Researcher: A lone tryptophan sits among the aromatic side chains on the strands of our target, cold shock protein CspA from Rhodobacterales. The binder is a nanobody.

Target sequence: MPSGTVKWFNTTKGYGFIEPDEGGKDVFVHISQVERSGLTGLSDNMKVGYELTEGRDGRQMAGDIRPL

Starting nanobody: QVQLQESGGGLVQPGGSLRLSCAASGRDSDVLSMGWFRQAPGKGREFVASIYVEGDTTDYTDSVKGRFTISRDNAKNTMYLQMNNLKPEDTATYYCARQDIDDFDPDYLSNYHWGQGTQVTVSS

Folding the sequences together gives this model.
Amino acid sequence: MPSGTVKWFNTTKGYGFIEPDEGGKDVFVHISQVERSGLTGLSDNMKVGYELTEGRDGRQMAGDIRPL
Amino acid sequence: QVQLQESGGGLVQPGGSLRLSCAASGRDSDVLSMGWFRQAPGKGREFVASIYVEGDTTDYTDSVKGRFTISRDNAKNTMYLQMNNLKPEDTATYYCARQDIDDFDPDYLSNYHWGQGTQVTVSS
Repeated sequence: MPSGTVKWFNTTKGYGFIEPDEGGKDVFVHISQVERSGLTGLSDNMKVGYELTEGRDGRQMAGDIRPL
Repeated sequence: QVQLQESGGGLVQPGGSLRLSCAASGRDSDVLSMGWFRQAPGKGREFVASIYVEGDTTDYTDSVKGRFTISRDNAKNTMYLQMNNLKPEDTATYYCARQDIDDFDPDYLSNYHWGQGTQVTVSS
């Protein structure tokens, strides 16, 4: 299961980025996936588990987000 | 209405370089990302590179990583794609794309704004 640290999350704009524990590029996360995961938002520096999902443009983003 | 205008395409030899530009009308904080897609004859439109407006995070498809660099100039409301070490397989029509925050939906992507495209041809 992929895991990382929330680099930042802007609750007003409804998106942010997760820095993966295994390195590589930051992973985009949208508030819709956070809410779909049963959460009200994410905090900076919060540790999370997640799954990579693919948008229709072929780019990956975070889903199934769980606090660790 | 948002309008996107690409420029900088052309004919170049393998190993050469081109810089694409995309000028956007409007420069507001509601833009999530801008990027480039390409379409070769007989193929679907494929992702090339993107840059997120907040934090300037970039993303590239594997086949261009290390050769292409996306950037933007906020003062000119312009995005660039620097393409180095071009290969024949990079031949395509390149489209500028804009994705707005308010139109983002992870289950539905119909709300992209697209440019008209600029042709890049890499031939030996």

Modeller: Everything said here about binding, structures and outcomes alike, comes from computation rather than measurement. Numbering runs sequentially along each chain, without an antibody scheme. Each mutant is built from the best nanobody so far, the incumbent, and compared with it.

Researcher: What comes of Ile101 to Arg, Pro106 to Ala and Tyr112 to Phe, all in CDR3?

Modeller: They are expected to reduce affinity. Originally, Ile101 lies against target Lys13 and Tyr15, Pro106 meets target Met61, and Tyr112 hydrogen-bonds to target Asp57 and Arg59. The mutant cannot be placed reliably, but positive charge near that lysine and the missing tyrosine hydroxyl are plausible costs.

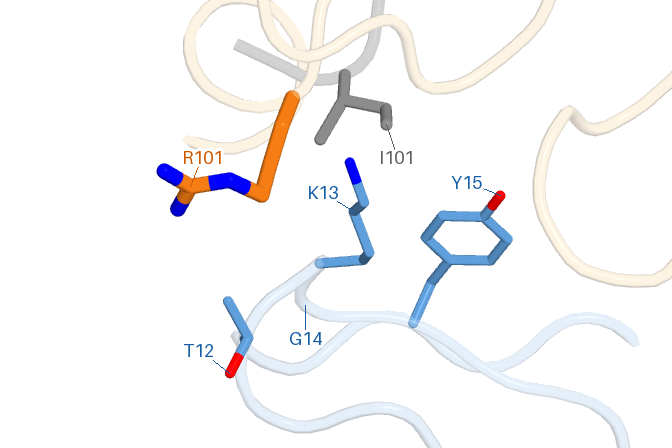
Ile101 to Arg beside target Lys13 and Tyr15, with the old side chain gray, the new one orange and target residues blue. Throughout, dashed lines are the polar contacts of just the one model drawn; the text goes by what most predictions agree on, which may be fewer bonds.

Researcher: And Tyr52 to Asn in CDR2, with Pro106 to Gly?

Modeller: This pair is also expected to reduce affinity, and its docking is uncertain. Asparagine probably covers target Phe17 and Phe28 less well than Tyr52, while glycine may loosen the loop over target Met61.

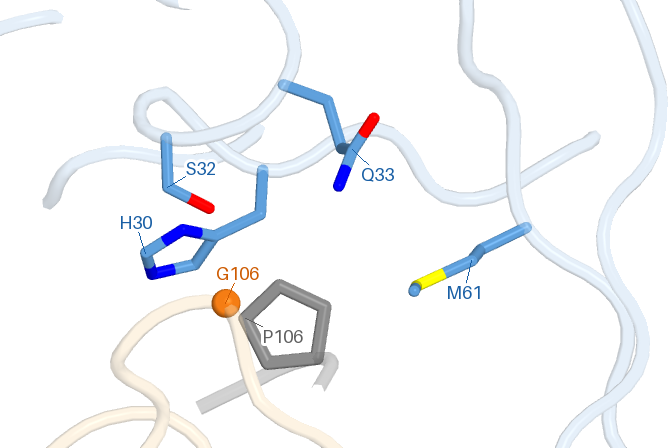
Pro106 to Gly near target His30, Ser32 and Met61.

Researcher: How about Ser33 to Arg in CDR1 and Asp59 to Pro in CDR2?

Modeller: Reduced affinity is expected, with no dependable model of the complex. Proline cannot keep Asp59's salt bridge to target Lys25. Ser33 only grazes target Arg59, and an arginine there could be repelled.

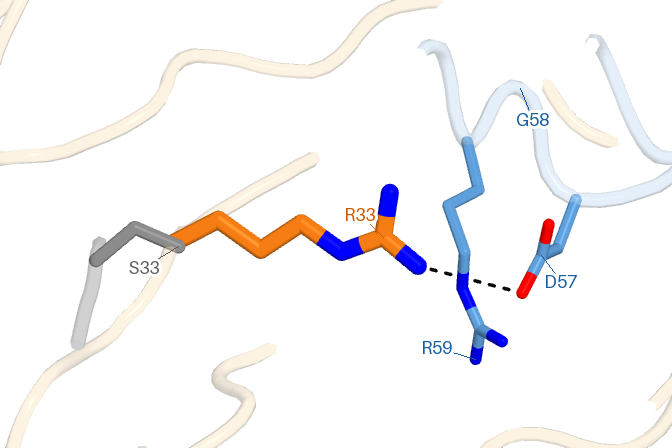
Ser33 to Arg near target Asp57, Gly58 and Arg59.

Researcher: Suppose Ser29 to Glu in CDR1 joins Tyr52 to Ile, Ile101 to Glu and, in CDR3, Phe104 to Tyr.

Modeller: The combination is expected to reduce affinity. Ser29 has no lasting contact, but the others cover the target's aromatic face, with Phe104 against target Phe28, His30 and Met61. No clear binding mode emerges to identify the cause.

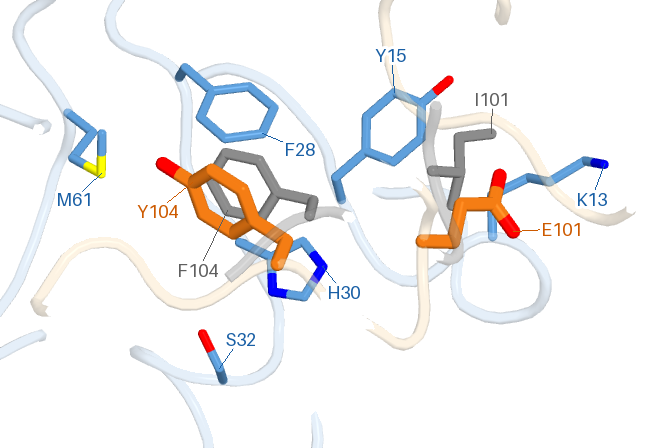
Phe104 to Tyr and Ile101 to Glu with target Lys13, Tyr15, Phe28 and His30.

Researcher: What if Ser33 to Arg comes with Asp59 to Asn?

Modeller: That too is expected to reduce affinity, leaving the placement unresolved. Neutral asparagine gives up the charge pairing with target Lys25, though binder Arg33, shared with the Pro59 mutant, could explain both results.

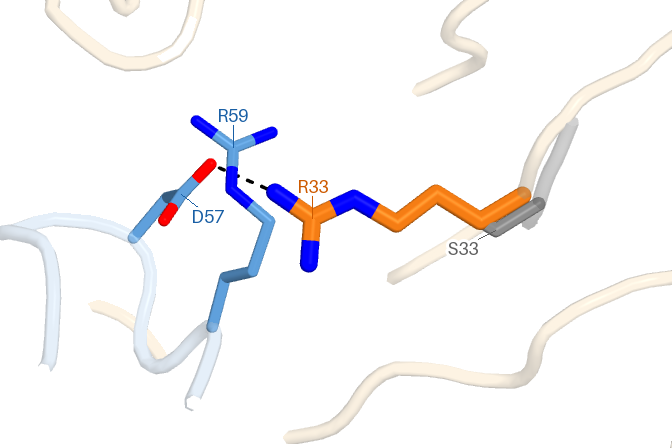
Ser33 to Arg beside target Asp57 and Arg59.

Researcher: What about Thr58 to Ile in CDR2 and Ile101 to Tyr?

Modeller: These are expected to enhance affinity, and both enter the incumbent. Ile58 brushes target Lys25, where threonine has no stable contact. Tyr101 keeps isoleucine's partners, target Lys13 and Tyr15, and its ring may fit them more broadly, although either mutation could supply the gain.

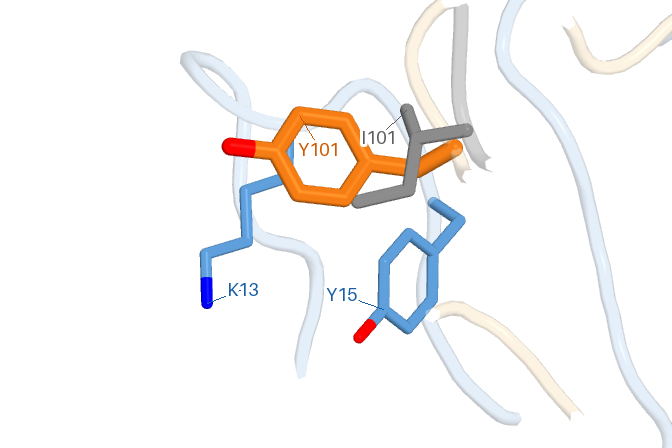
Ile101 to Tyr beside target Lys13 and Tyr15.

Researcher: From there, Ser33 to Gln, with Gln99 to Gly and Tyr101 to Trp in CDR3?

Modeller: They are expected to reduce affinity greatly. The incumbent's Ser33 and Gln99 hydrogen-bond to target Arg59. Those bonds may be lost, and tryptophan may crowd target Lys13 and Tyr15, but the modelled arrangement is too uncertain to tell.

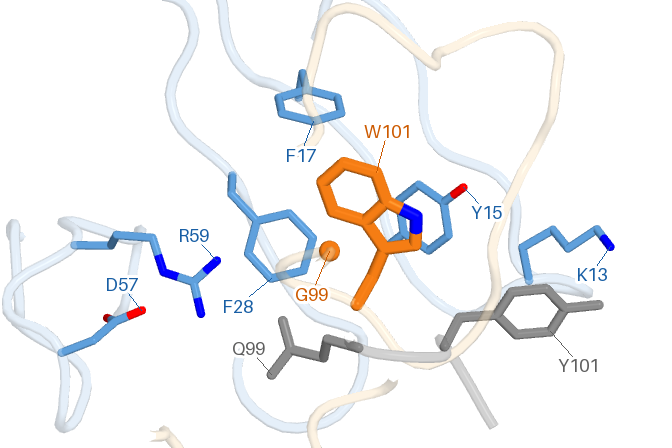
Tyr101 to Trp and Gln99 to Gly with target Lys13, Tyr15 and Arg59.

Researcher: Take Ser50 to Ala in CDR2, Phe104 to Ser and Pro106 to Leu.

Modeller: A large reduction in affinity is expected, without a credible docking. In the incumbent, Ser50 touches target Arg59, and Pro106 makes a backbone hydrogen bond with target Arg56. Leucine may reshape that loop, while serine probably leaves target Phe28 and His30 poorly covered.

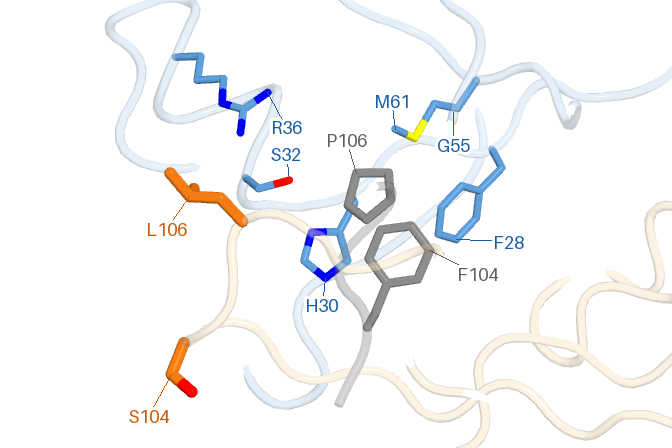
Pro106 to Leu and Phe104 to Ser, overlaid on the earlier pose, near target Phe28, His30 and Met61.

Researcher: And Leu32 to Trp in CDR1, Gly55 to Asp in CDR2, Ile58 to Arg and Tyr101 to Arg?

Modeller: This set is expected to reduce affinity sharply, and its geometry is unsettled. Leu32 nestles against target Tyr15 and Phe28, where tryptophan may be too large. Gly55 only skims target Phe17, and the arginines could face repulsion from target Lys25 and Lys13.

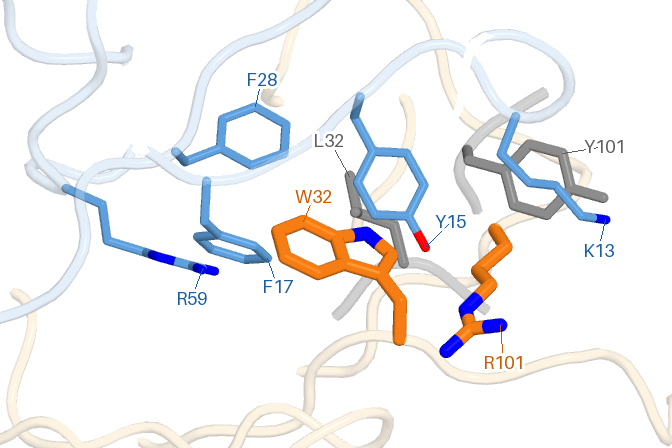
Tyr101 to Arg and Leu32 to Trp near target Lys13, Tyr15 and Phe28.

Researcher: How do Asp28 to Thr in CDR1, Gly55 to Glu, Gln99 to Val and Phe104 to Tyr fare?

Modeller: Together they are expected to enhance affinity, and all carry forward. Glu55 reaches the target's Phe17, salt-bridges its Lys7 and hydrogen-bonds to its Trp8, despite its nearby Asp26. Tyr104 retains the ring's packing, meets target Arg59 and adds a hydrogen bond to target Asp57. These gains apparently outweigh losses that include Gln99's bond to target Arg59. Binder position 28 stays off the interface.

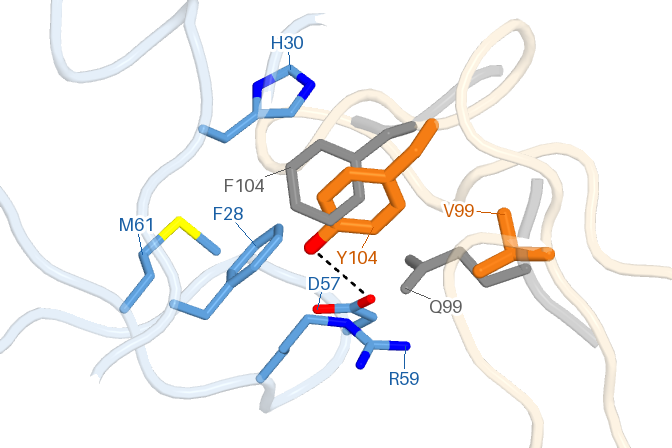
Phe104 to Tyr and Gln99 to Val with target Phe28, His30, Asp57 and Arg59.

Researcher: Consider Leu32 to Val, Thr57 to Arg in CDR2 and Tyr108 to Phe in CDR3.

Modeller: They are expected to reduce affinity substantially. Thr57 and Tyr108 make only glancing contacts, and the mutant has no trustworthy placement. Valine may fall short of target Tyr15 and Phe28, while arginine could repel target Lys25.

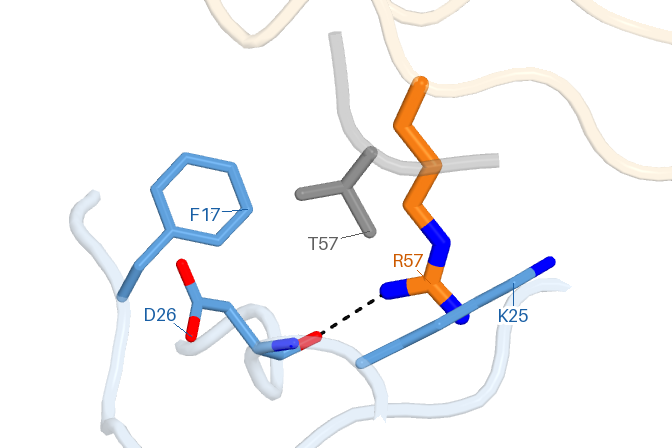
Thr57 to Arg near target Phe17, Lys25 and Asp26.

Researcher: What of Glu55 to Tyr, Tyr101 to Val and Tyr108 to Leu?

Modeller: Much reduced affinity is expected. Tyr55 leans on target Trp8 but loses glutamate's hydrogen bond there and its bridge to target Lys7. The smaller Val101 keeps target Lys13 but misses target Tyr15. Binder position 108 still just brushes target Arg56.

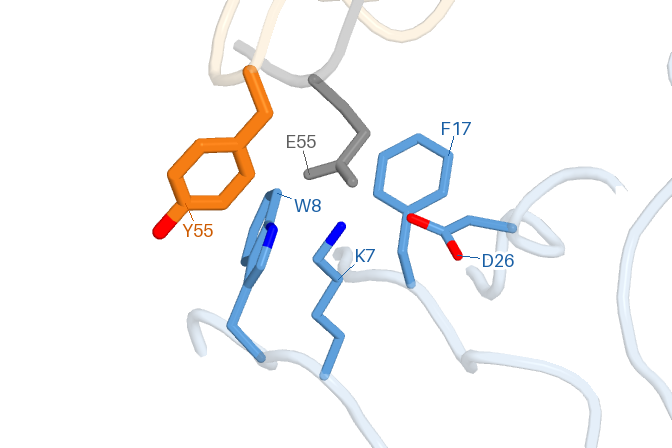
Glu55 to Tyr with target Lys7, Trp8 and Phe17.

Researcher: Within CDR2, Ser50 to Glu and Glu54 to Asp?

Modeller: The pair is expected to reduce affinity greatly. Glu50 replaces a hydrogen bond to target Arg59 with a salt bridge, and Asp54 preserves the interactions with target Trp8, Lys13 and Tyr15. Binder Tyr104 slips off target Met61, but the contacts hardly explain so large a drop.

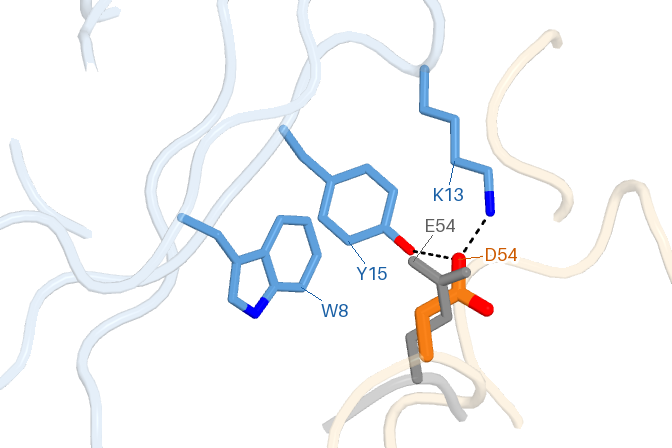
Glu54 to Asp beside target Trp8, Lys13 and Tyr15.

Researcher: Then Tyr52 to Ile, Thr57 to Asn and, in CDR3, Asp102 to Glu?

Modeller: This mutant is expected to enhance affinity and becomes the incumbent. Ile52 loses tyrosine's hydrogen bond but still covers target Phe17, Phe28 and Arg59. Where threonine makes fleeting contact, Asn57 rests on target Phe17 and hydrogen-bonds to target Arg59 and the backbone of target Asp26. Binder Asp59 gains a salt bridge to target Arg59, though binder Ser33 loses its bond there. With Glu102 off the interface, the reorganized CDR2 network is a likely explanation.

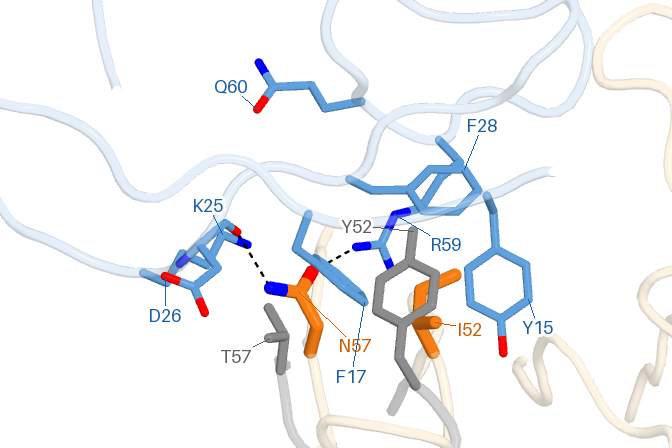
Tyr52 to Ile and Thr57 to Asn with target Phe17, Asp26, Phe28 and Arg59.

Researcher: What follows from Glu55 to Gly, Asn57 to Ile and, in CDR3, Leu109 to Glu?

Modeller: They are expected to reduce affinity steeply, and no convincing complex forms in the model. The side chains bonding to target Lys7, Trp8 and Arg59 from these positions disappear. Leu109 lies against target Asp57, which may repel glutamate.

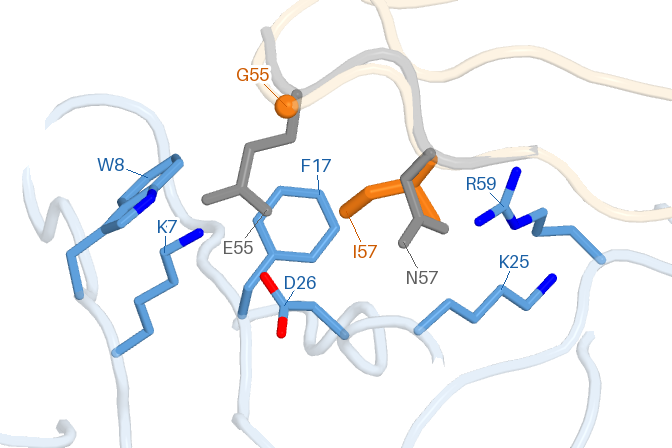
Glu55 to Gly and Asn57 to Ile, overlaid on the earlier pose, near target Lys7, Trp8 and Arg59.

Researcher: And Tyr101 to Glu with Tyr112 to His?

Modeller: These are expected to reduce affinity. Glu101 gains a salt bridge to target Lys13 and a hydrogen bond to target Tyr15, but binder Glu54 loses its own bond to that tyrosine. His112 lets go of target Asp57, and binder Asp59's bridge to target Arg59 breaks. The losses seem to dominate.

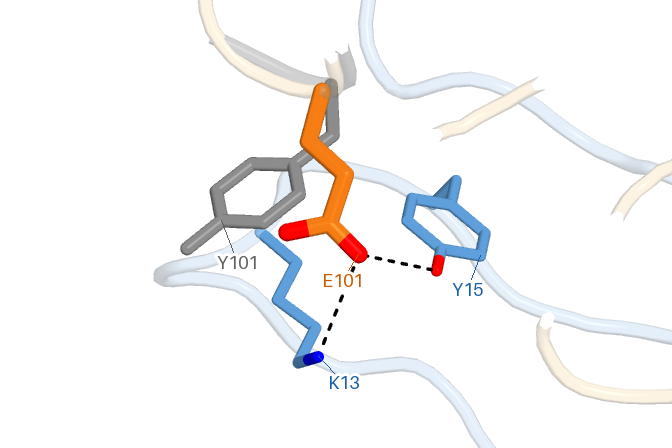
Tyr101 to Glu beside target Lys13 and Tyr15.

Researcher: How about Asn57 to Leu, Ile58 to Val and Tyr101 to Arg?

Modeller: The expectation is strongly reduced affinity. Leu57 still touches target Phe17 but lacks asparagine's hydrogen bonds. Val58 loses a backbone bond to target Lys25, and Arg101 leaves target Tyr15. Neighbouring aromatic packing also erodes, which new polar contacts elsewhere apparently cannot offset.

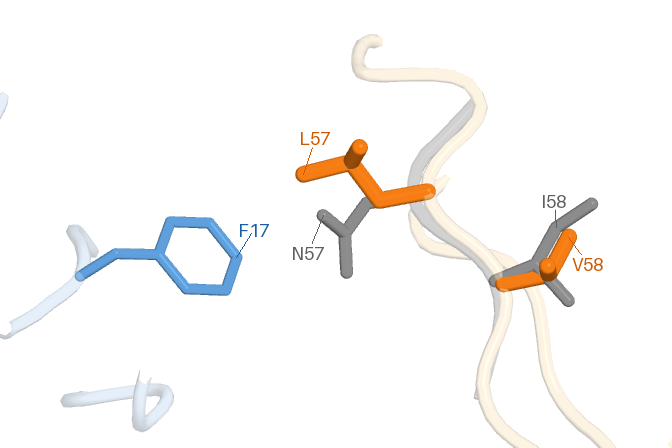
Asn57 to Leu and Ile58 to Val near target Phe17, with the old binder overlaid on the new pose.

Researcher: Suppose Ser50 to Gln, Glu54 to Trp and Tyr104 to Leu.

Modeller: That is expected to reduce affinity severely, with the orientation left in doubt. Tryptophan cannot reproduce Glu54's salt bridge to target Lys13, nor leucine Tyr104's hydrogen bond to target Asp57. Glutamine may also crowd serine's partner, target Arg59.

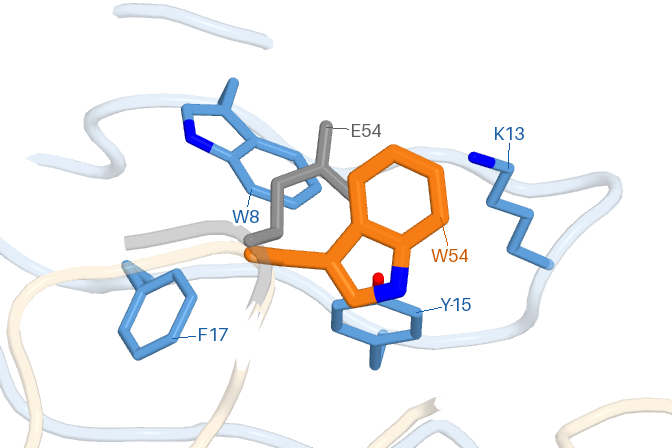
Glu54 to Trp, overlaid on the earlier pose, near target Trp8, Lys13 and Tyr15.

Researcher: What about Met34 to Val in CDR1, Ile58 to Asp and, in CDR3, Asn111 to Thr?

Modeller: They are expected to enhance affinity, and all are kept. Asp58 retains the backbone hydrogen bond to target Lys25 and adds a salt bridge to it, while framework Phe47 regains contact with target Arg59. Binder positions 34 and 111 make no persistent contact before or after, so the bridge is the likeliest contributor, though indirect effects remain possible.

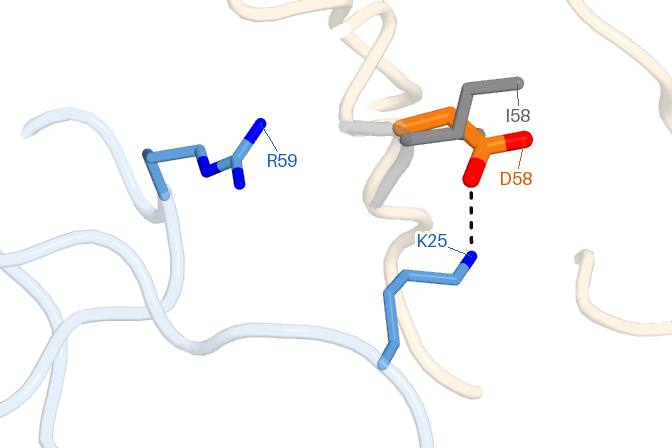
Ile58 to Asp with target Lys25 and Arg59.

Researcher: Which design is best overall?

Modeller: That mutant, whose accumulated mutations are expected to enhance affinity greatly over the start.

Final nanobody: QVQLQESGGGLVQPGGSLRLSCAASGRTSDVLSVGWFRQAPGKGREFVASIIVEEDNDDYTDSVKGRFTISRDNAKNTMYLQMNNLKPEDTATYYCARVDYEDYDPDYLSTYHWGQGTQVTVSS

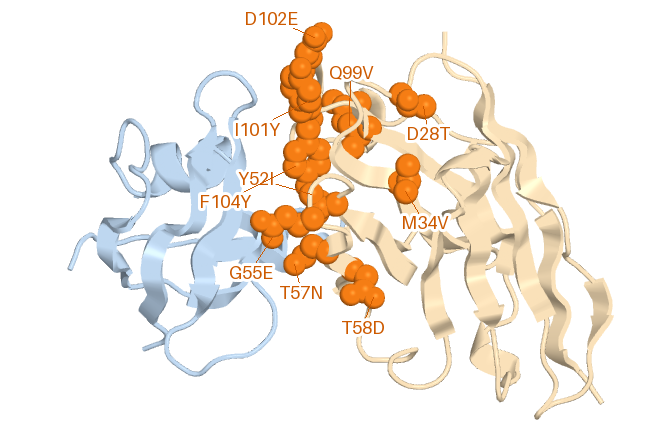
The final complex, with the target pale blue, the binder pale orange and side chains that differ from the start as orange spheres.

Researcher: So what does this target want from a binder?

Modeller: Mutations always come in groups here, so individual preferences are inferences. The predictions favor covering the target's aromatic face with aliphatic Leu32 and Ile52 and the rings of Tyr101 and Tyr104. Around that core they favor acids: binder Glu54, Glu55, Asp58, Asp59 and Asp107 pair with target Lys13, Lys7, Lys25, Arg59 and Arg36, respectively. Compact, polar Ser50 and Asn57 hydrogen-bond to target Arg59, while Tyr104, Tyr112 and the backbone of Pro106 hold target Asp57.

The predictions disfavor adding arginine near the target's basic residues, shrinking the binder's contacts at 32, 101 and 104, replacing Pro106, or making Asn57 hydrophobic. An extra salt bridge is not enough by itself, as the mutants with Glu50 and Glu101 show. Added charge appears to help most when the surrounding packing and hydrogen bonds largely survive.